# Minibinder variants against a bacterial phosphoesterase

The target was a bacterial phosphoesterase.

Target sequence: MKIAVISDTHMGTPSEWLDQVYTTWLAPADILVHCGDITSPATWSYFMQHDNFFCVRGNCDWDPQLVDQLSPMISTQIGDLTLGVTHGWGPRSHVAYTVAEAFGPGYDLVCYGHTHRRDWSRLGGVQLVNPGSLGESHSLAIVTVAEDGDMDCEFIDAG

Starting minibinder sequence: QVDLEGLIFIEEFEVNGRVLLLFEPEDDEDYDWAIVWIEQEGDDYFAIFIDNGEKYRVEVDWQPQ

This is the structural model for those sequences.
Amino acid sequence: MKIAVISDTHMGTPSEWLDQVYTTWLAPADILVHCGDITSPATWSYFMQHDNFFCVRGNCDWDPQLVDQLSPMISTQIGDLTLGVTHGWGPRSHVAYTVAEAFGPGYDLVCYGHTHRRDWSRLGGVQLVNPGSLGESHSLAIVTVAEDGDMDCEFIDAG
Amino acid sequence: QVDLEGLIFIEEFEVNGRVLLLFEPEDDEDYDWAIVWIEQEGDDYFAIFIDNGEKYRVEVDWQPQ
Repeated sequence: MKIAVISDTHMGTPSEWLDQVYTTWLAPADILVHCGDITSPATWSYFMQHDNFFCVRGNCDWDPQLVDQLSPMISTQIGDLTLGVTHGWGPRSHVAYTVAEAFGPGYDLVCYGHTHRRDWSRLGGVQLVNPGSLGESHSLAIVTVAEDGDMDCEFIDAG
Repeated sequence: QVDLEGLIFIEEFEVNGRVLLLFEPEDDEDYDWAIVWIEQEGDDYFAIFIDNGEKYRVEVDWQPQ
């Protein structure tokens, strides 16, 4: 199973570049996760074309449509995988710890954003992934989950 | 609702059976969040939050909706 993880898009409208990123890296993934700060309803509607799209609200998602439709956190089960998603909050140096504590060791994978910094680490028995900023750094992550639950992460520079 | 000094309550939500509360700083120019979760101990409720890597626990006058 492949999970594409993106965050912090900060885009007013979908672009030709975003369409190339989607087609190359996101459409082929079984699951698409956006960790917040998508910032526009147009960009949100664009990603909804993915059959298995999960999106949380980030602190810059002020549009009433996004506030109405998006939760600050998601907890879901995908097969045997317990997945948590949140944008994250607080000082950047402590966001990973804060997110890991908020979800706890009952989660196999927690996806977060906010820091605009890539992360693939374990804290308190929780595997964390932060894809970095799609908009600022052109960064995304592909997490591969094997049948035995073993996980691997590849960070992509989408150019 | 929960009243925390210097924070404006925005929203109550639930994740995996846990109640969480979303706040924004009242006087902060940054659009940052503070999220707390509620624990119950007998008839008393506590807000749990993390600040600078430390966990804090504050008794609050919160009631289930």

Every structure and binding outcome here was predicted by computation, and none was measured.

## D32A/I35K

D32A/I35K was predicted to be strongly deleterious. In the parent sequence, binder loop residue D32 hydrogen-bonded to the backbone of target G90, while I35 in strand 3 lay against target M73 and W89. The mutant could not be placed reliably on the target. Lysine may have been costly in that hydrophobic patch, but its effect could not be separated from alanine's.

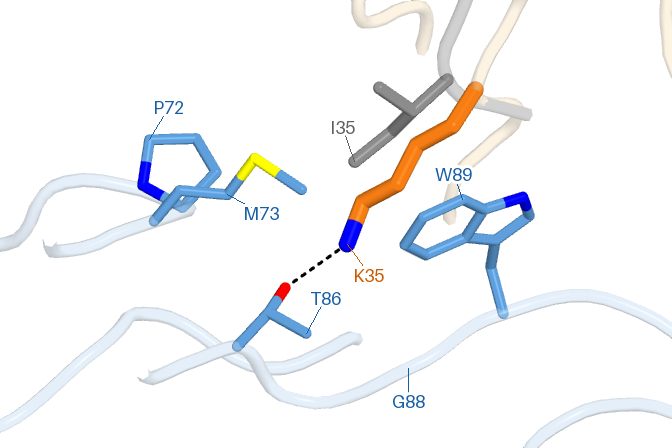
Binder change I35K near target M73 and W89, with the old side chain gray, the new one orange and target residues blue. The close-ups each come from a single predicted structure, whose polar contacts are dashed; only those that persist from model to model count as bonds in the text.

## I10L/F23Y

I10L/F23Y was expected to help, and this mutant became the parent sequence. Neither binder position, in strands 1 and 2 respectively, touched the target consistently before or after, and binder I35 lost its contact with target M73. The contacts did not explain the gain.

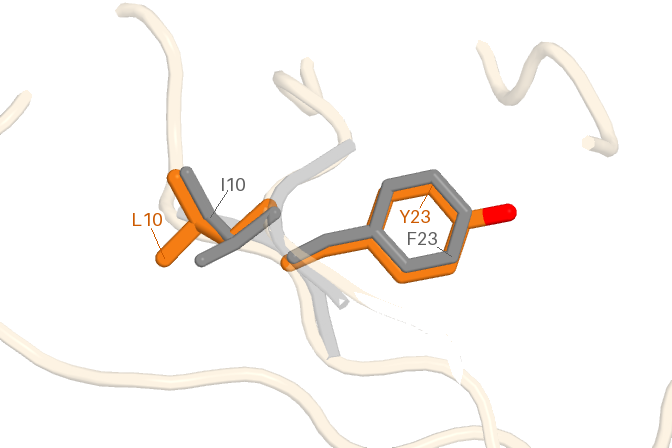
Binder changes I10L/F23Y, with no target residue near enough to draw.

## F13D/I35V

The prediction for F13D/I35V was severe harm. Binder F13 in strand 1 had covered target P72 and M73, and binder I35 had rested on target W89; the mutant gave no dependable complex. A carboxylate facing nonpolar residues and a shorter side chain beside tryptophan could each have weakened the packing.

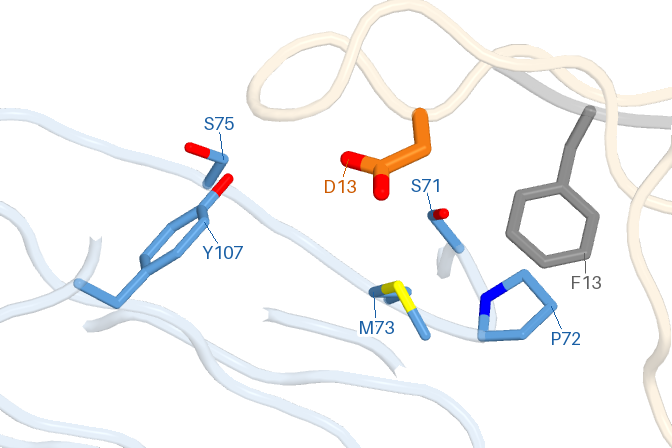
Binder change F13D, overlaid on the parent's pose, near target P72 and M73.

## N16T/N52D

N16T/N52D was predicted to be neutral and was not kept. Binder loop residue N16 had hydrogen-bonded to target Y107, whereas threonine leaned against target F103 and Y107, possibly an even trade of polar contact for packing. In another binder loop, residue 52 only grazed target H94 as either asparagine or aspartate.

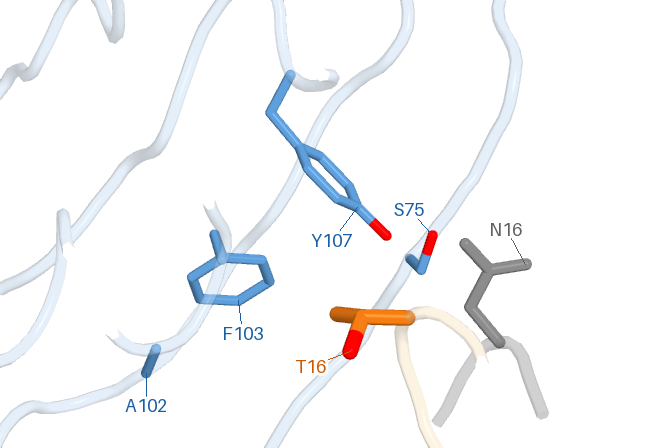
Binder change N16T near target F103 and Y107.

## E11Y/W33Q

E11Y/W33Q was expected to hurt greatly. Binder E11 in strand 1 had formed a salt bridge with target R57, and binder loop residue W33 had spread across target R57, G58, N59 and P72. No reliable binding mode emerged for the mutant. Tyrosine lacked the negative charge and glutamine the broad indole surface, so either loss might have been responsible.

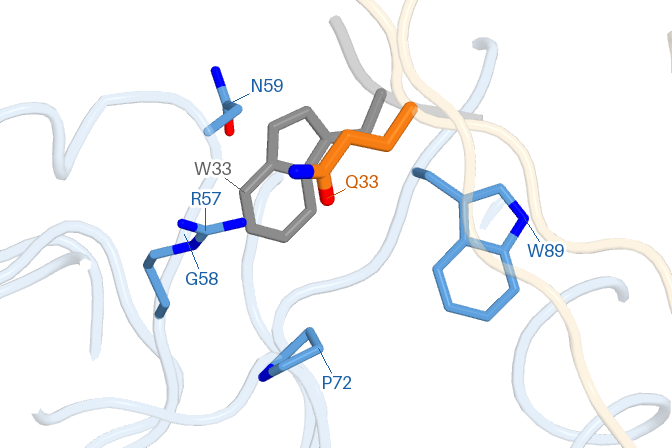
Binder change W33Q near target R57, G58, N59 and P72.

## D32Q/W37Y

Together, D32Q/W37Y were predicted to be harmful. Binder D32 had hydrogen-bonded to target H114 and the G90 backbone, which glutamine merely brushed. In strand 3, binder W37 had covered the target's helical E101 and A102, but tyrosine kept no consistent contact, perhaps because its ring was smaller. Binder I50 also lost target Y97, while binder K55 gained packing against target E101. Neither change was tested alone.

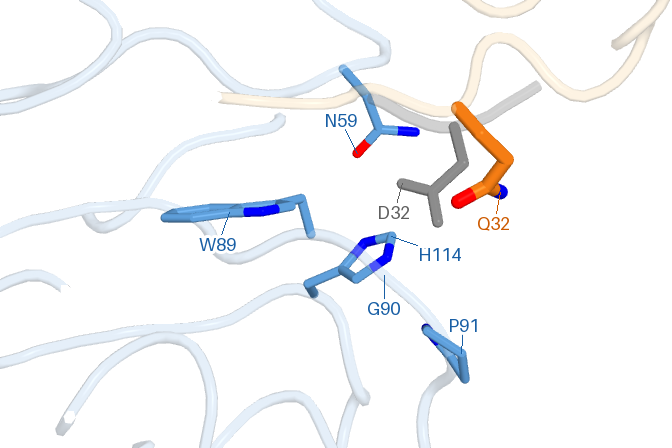
Binder change D32Q near target G90 and H114.

## E11K

On its own, E11K was predicted to be highly deleterious. Binder E11 had paired with target R57, and with lysine there the complex could no longer be modelled with confidence. The charge reversal probably replaced attraction with repulsion, suggesting that the salt bridge helped anchor strand 1.

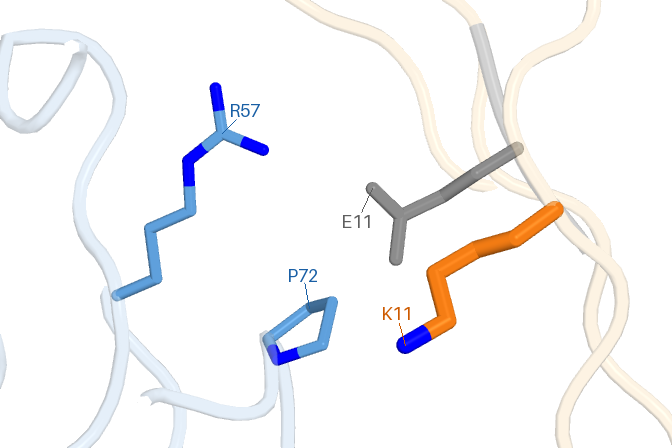
Binder change E11K near target R57 and P72.

## E11W/G53M

E11W/G53M was expected to hurt badly. Tryptophan removed the binder's acidic partner for target R57, and methionine added bulk to a binder loop where glycine had skimmed target H94 and Y97. The mutant's placement was uncertain. This fitted a need for negative charge at binder position 11, although losing the flexible glycine may also have mattered.

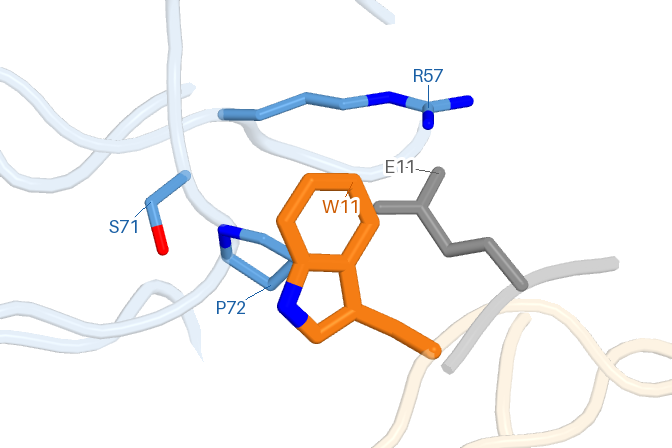
Binder change E11W near target R57, S71 and P72.

## Y31R/I50V

Y31R/I50V was predicted to be beneficial, and both changes joined the parent sequence. At binder loop position 31, arginine preserved tyrosine's packing against target W62, though the backbone hydrogen bond to target N59 disappeared. In strand 4, valine retained target Y97 and T98 but gave up isoleucine's contact with target E101. Arginine beside tryptophan might have added a cation–π attraction, but neither change could be credited individually.

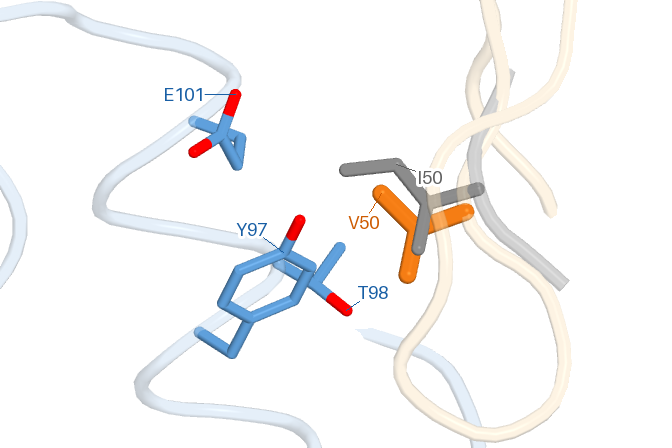
Binder change I50V near target Y97, T98 and E101.

## K55N

K55N came out as harmful in the prediction. Binder K55 in strand 5 had formed a salt bridge with target E101, and asparagine replaced it with a hydrogen bond. The shorter, uncharged amide was probably a weaker partner for this carboxylate on the target helix.

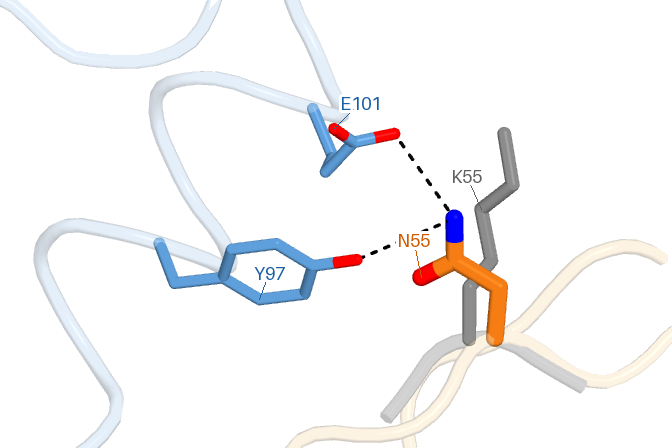
Binder change K55N near target Y97 and E101.

## V50T

V50T was expected to hurt. Binder V50 had nestled against target Y97 and T98, whereas threonine made only glancing contact with target T98 and E101. Because the change swapped a methyl for a hydroxyl with little difference in size, the site appeared to prefer a nonpolar side chain.

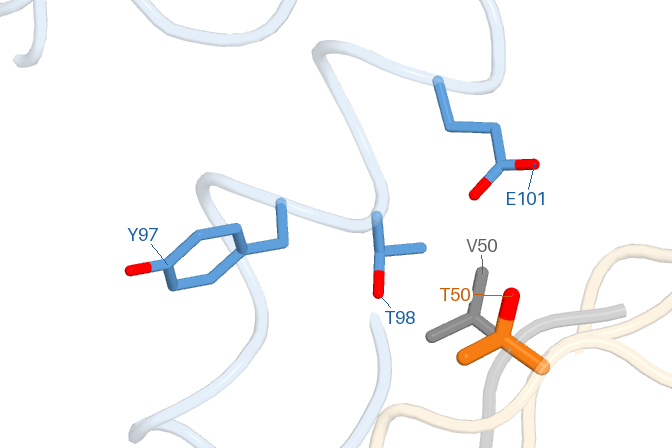
Binder change V50T near target Y97, T98 and E101.

## L20F

L20F was predicted to be helpful and was carried into the parent sequence. From binder strand 2, leucine had contacted target M73; phenylalanine kept that contact and reached target A102, plausibly filling the space between them better.

Elsewhere, binder E11 gained packing against target P72, binder R18 hydrogen-bonded to the target E101 backbone, and the binder I35 backbone hydrogen-bonded to target W89. Binder D32 lost its hydrogen bonds to target G90 and H114, suggesting that these were dispensable.

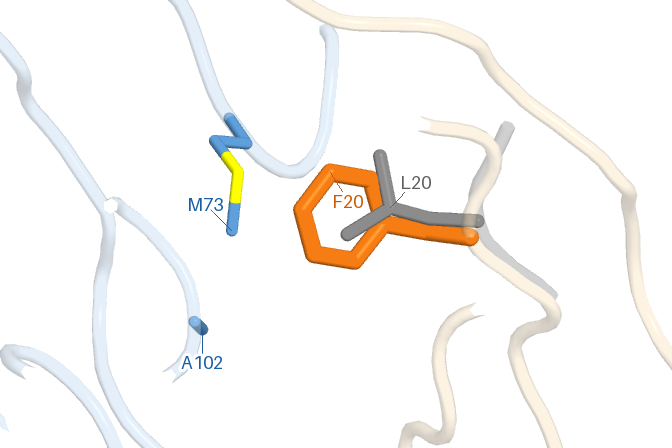
Binder change L20F near target M73 and A102.

## F20Y

F20Y was predicted to be harmless but no improvement, so phenylalanine stayed. Tyrosine maintained the packing against target M73 and A102 and added a hydrogen bond to the latter's backbone. Binder D32 regained its bond to target G90, while binder I35 lost its bond to target W89. The shared aromatic ring seemed to matter more than the hydroxyl.

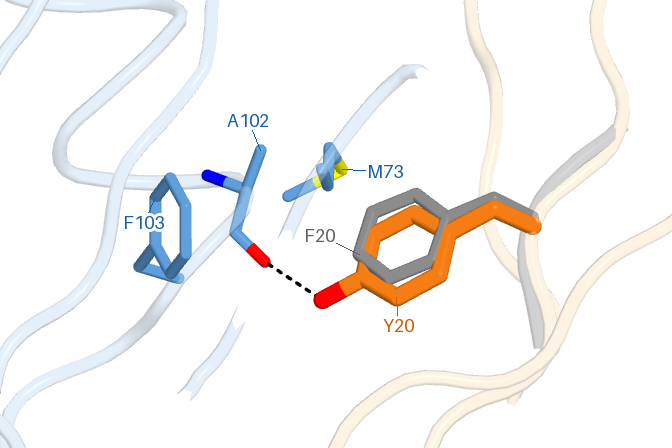
Binder change F20Y near target M73, A102 and F103.

## F20I/D44K

A strongly deleterious effect was predicted for F20I/D44K. Binder F20 had spanned target M73 and A102, whereas binder D44 in strand 4 had no lasting target contact. The mutant yielded no trustworthy bound arrangement. Smaller, β-branched isoleucine may have fitted poorly where leucine and aromatic rings were accepted, but an indirect effect of the charge reversal remained possible.

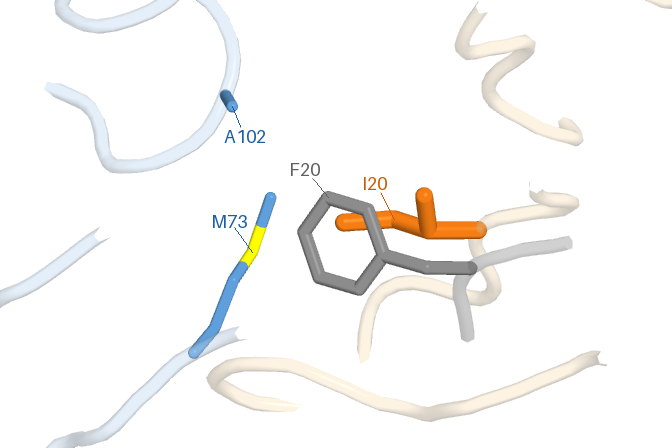
Binder change F20I near target M73 and A102.

## N16V/R31S

N16V/R31S was predicted to be deleterious. Valine traded binder N16's hydrogen bond to target Y107 for packing against target F103 and Y107. Serine lost binder R31's contact with target W62 and only grazed target N59. Since threonine at binder position 16 had made a similar trade in a neutral mutant, uncovering target W62 seemed the likelier cause, though this was not isolated.

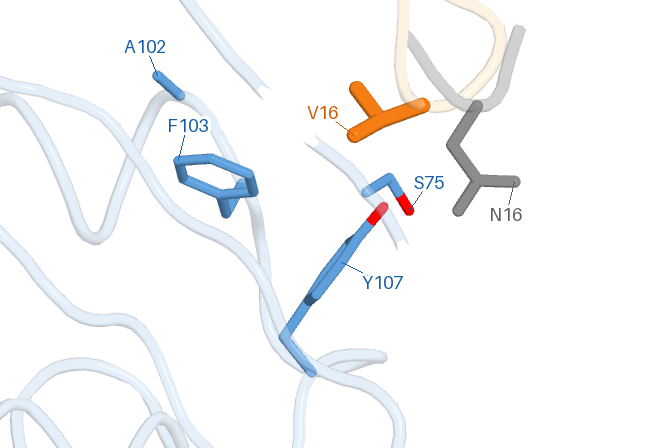
Binder change N16V near target F103 and Y107.

## V15N/D32K

V15N/D32K was expected to be neutral, and the parent sequence stood. Binder V15 in strand 1 had rested against target M73 and S75; asparagine kept the former contact and hydrogen-bonded to the serine's side chain and backbone. Binder D32 by then only brushed target N59, G90 and H114, and lysine had no regular partner. Binder E11 lost its packing against target P72. The new hydrogen bonds may have merely offset the losses.

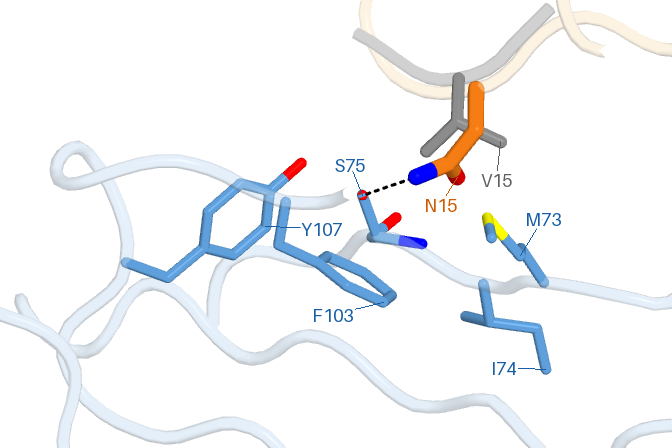
Binder change V15N near target M73 and S75.

## F13M/I35F

F13M/I35F was predicted to be harmful. Methionine at binder position 13 kept target P72 but lost M73. Phenylalanine at binder position 35 touched target P72, M73 and W89 but lacked the earlier backbone hydrogen bond to W89. Binder N16 also gained packing against target Y107. The added contacts apparently did not make up for those lost, and either change could have been responsible.

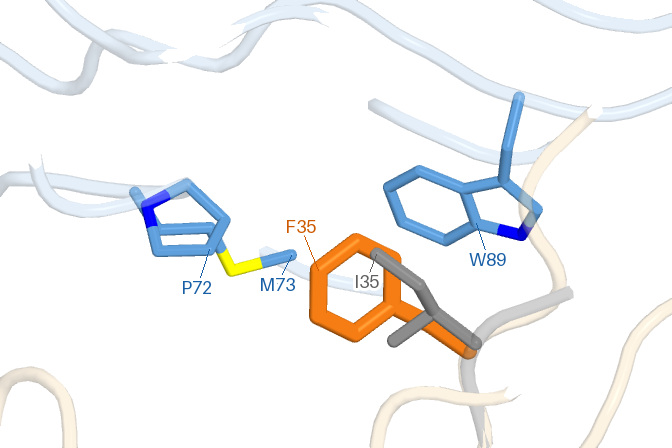
Binder change I35F near target P72, M73 and W89.

## The resulting design

The best design carried I10L/L20F/F23Y/Y31R/I50V. It was predicted to bind far better than the start, with a confidently modelled interface.

Final sequence: QVDLEGLIFLEEFEVNGRVFLLYEPEDDEDRDWAIVWIEQEGDDYFAIFVDNGEKYRVEVDWQPQ

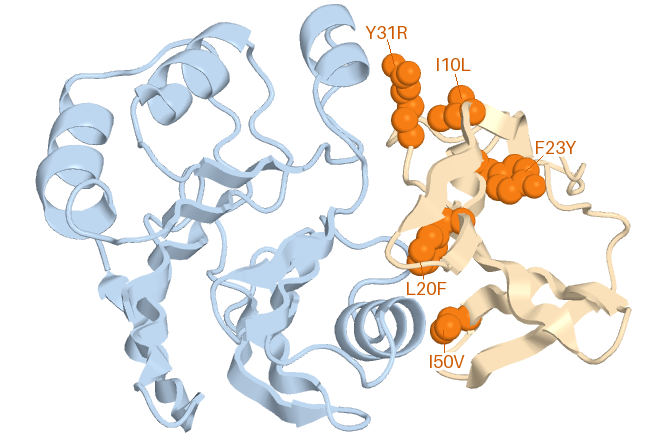
The whole final complex, with the target pale blue, the binder pale orange and side chains that differ from the start as orange spheres.

## What the target wanted from a binder

The predictions favored a hydrophobic strand face on the binder: F13 against target P72 and M73, phenylalanine or tyrosine at position 20 against target M73 and A102, and nonpolar V50 against target Y97 and T98. Binder I35 covered target W89, while the binder's W33 and W37 covered the target's R57–N59 loop and E101–A102 helix segment, respectively. Support for binder F13, W33, I35 and W37 came only from paired changes.

Complementary charges were also favored, with binder E11 facing target R57 and binder K55 facing target E101. A large side chain at binder position 31 appeared to suit target W62. Binder positions 15, 16 and 32 seemed more tolerant, each accepting a substitution in a neutral pair.

The predictions argued against removing the charges at binder positions 11 and 55, making position 50 polar and, less certainly, shrinking the interface aromatics or placing charges at positions 13 and 35. Extra hydrogen bonds did not reliably improve predicted binding.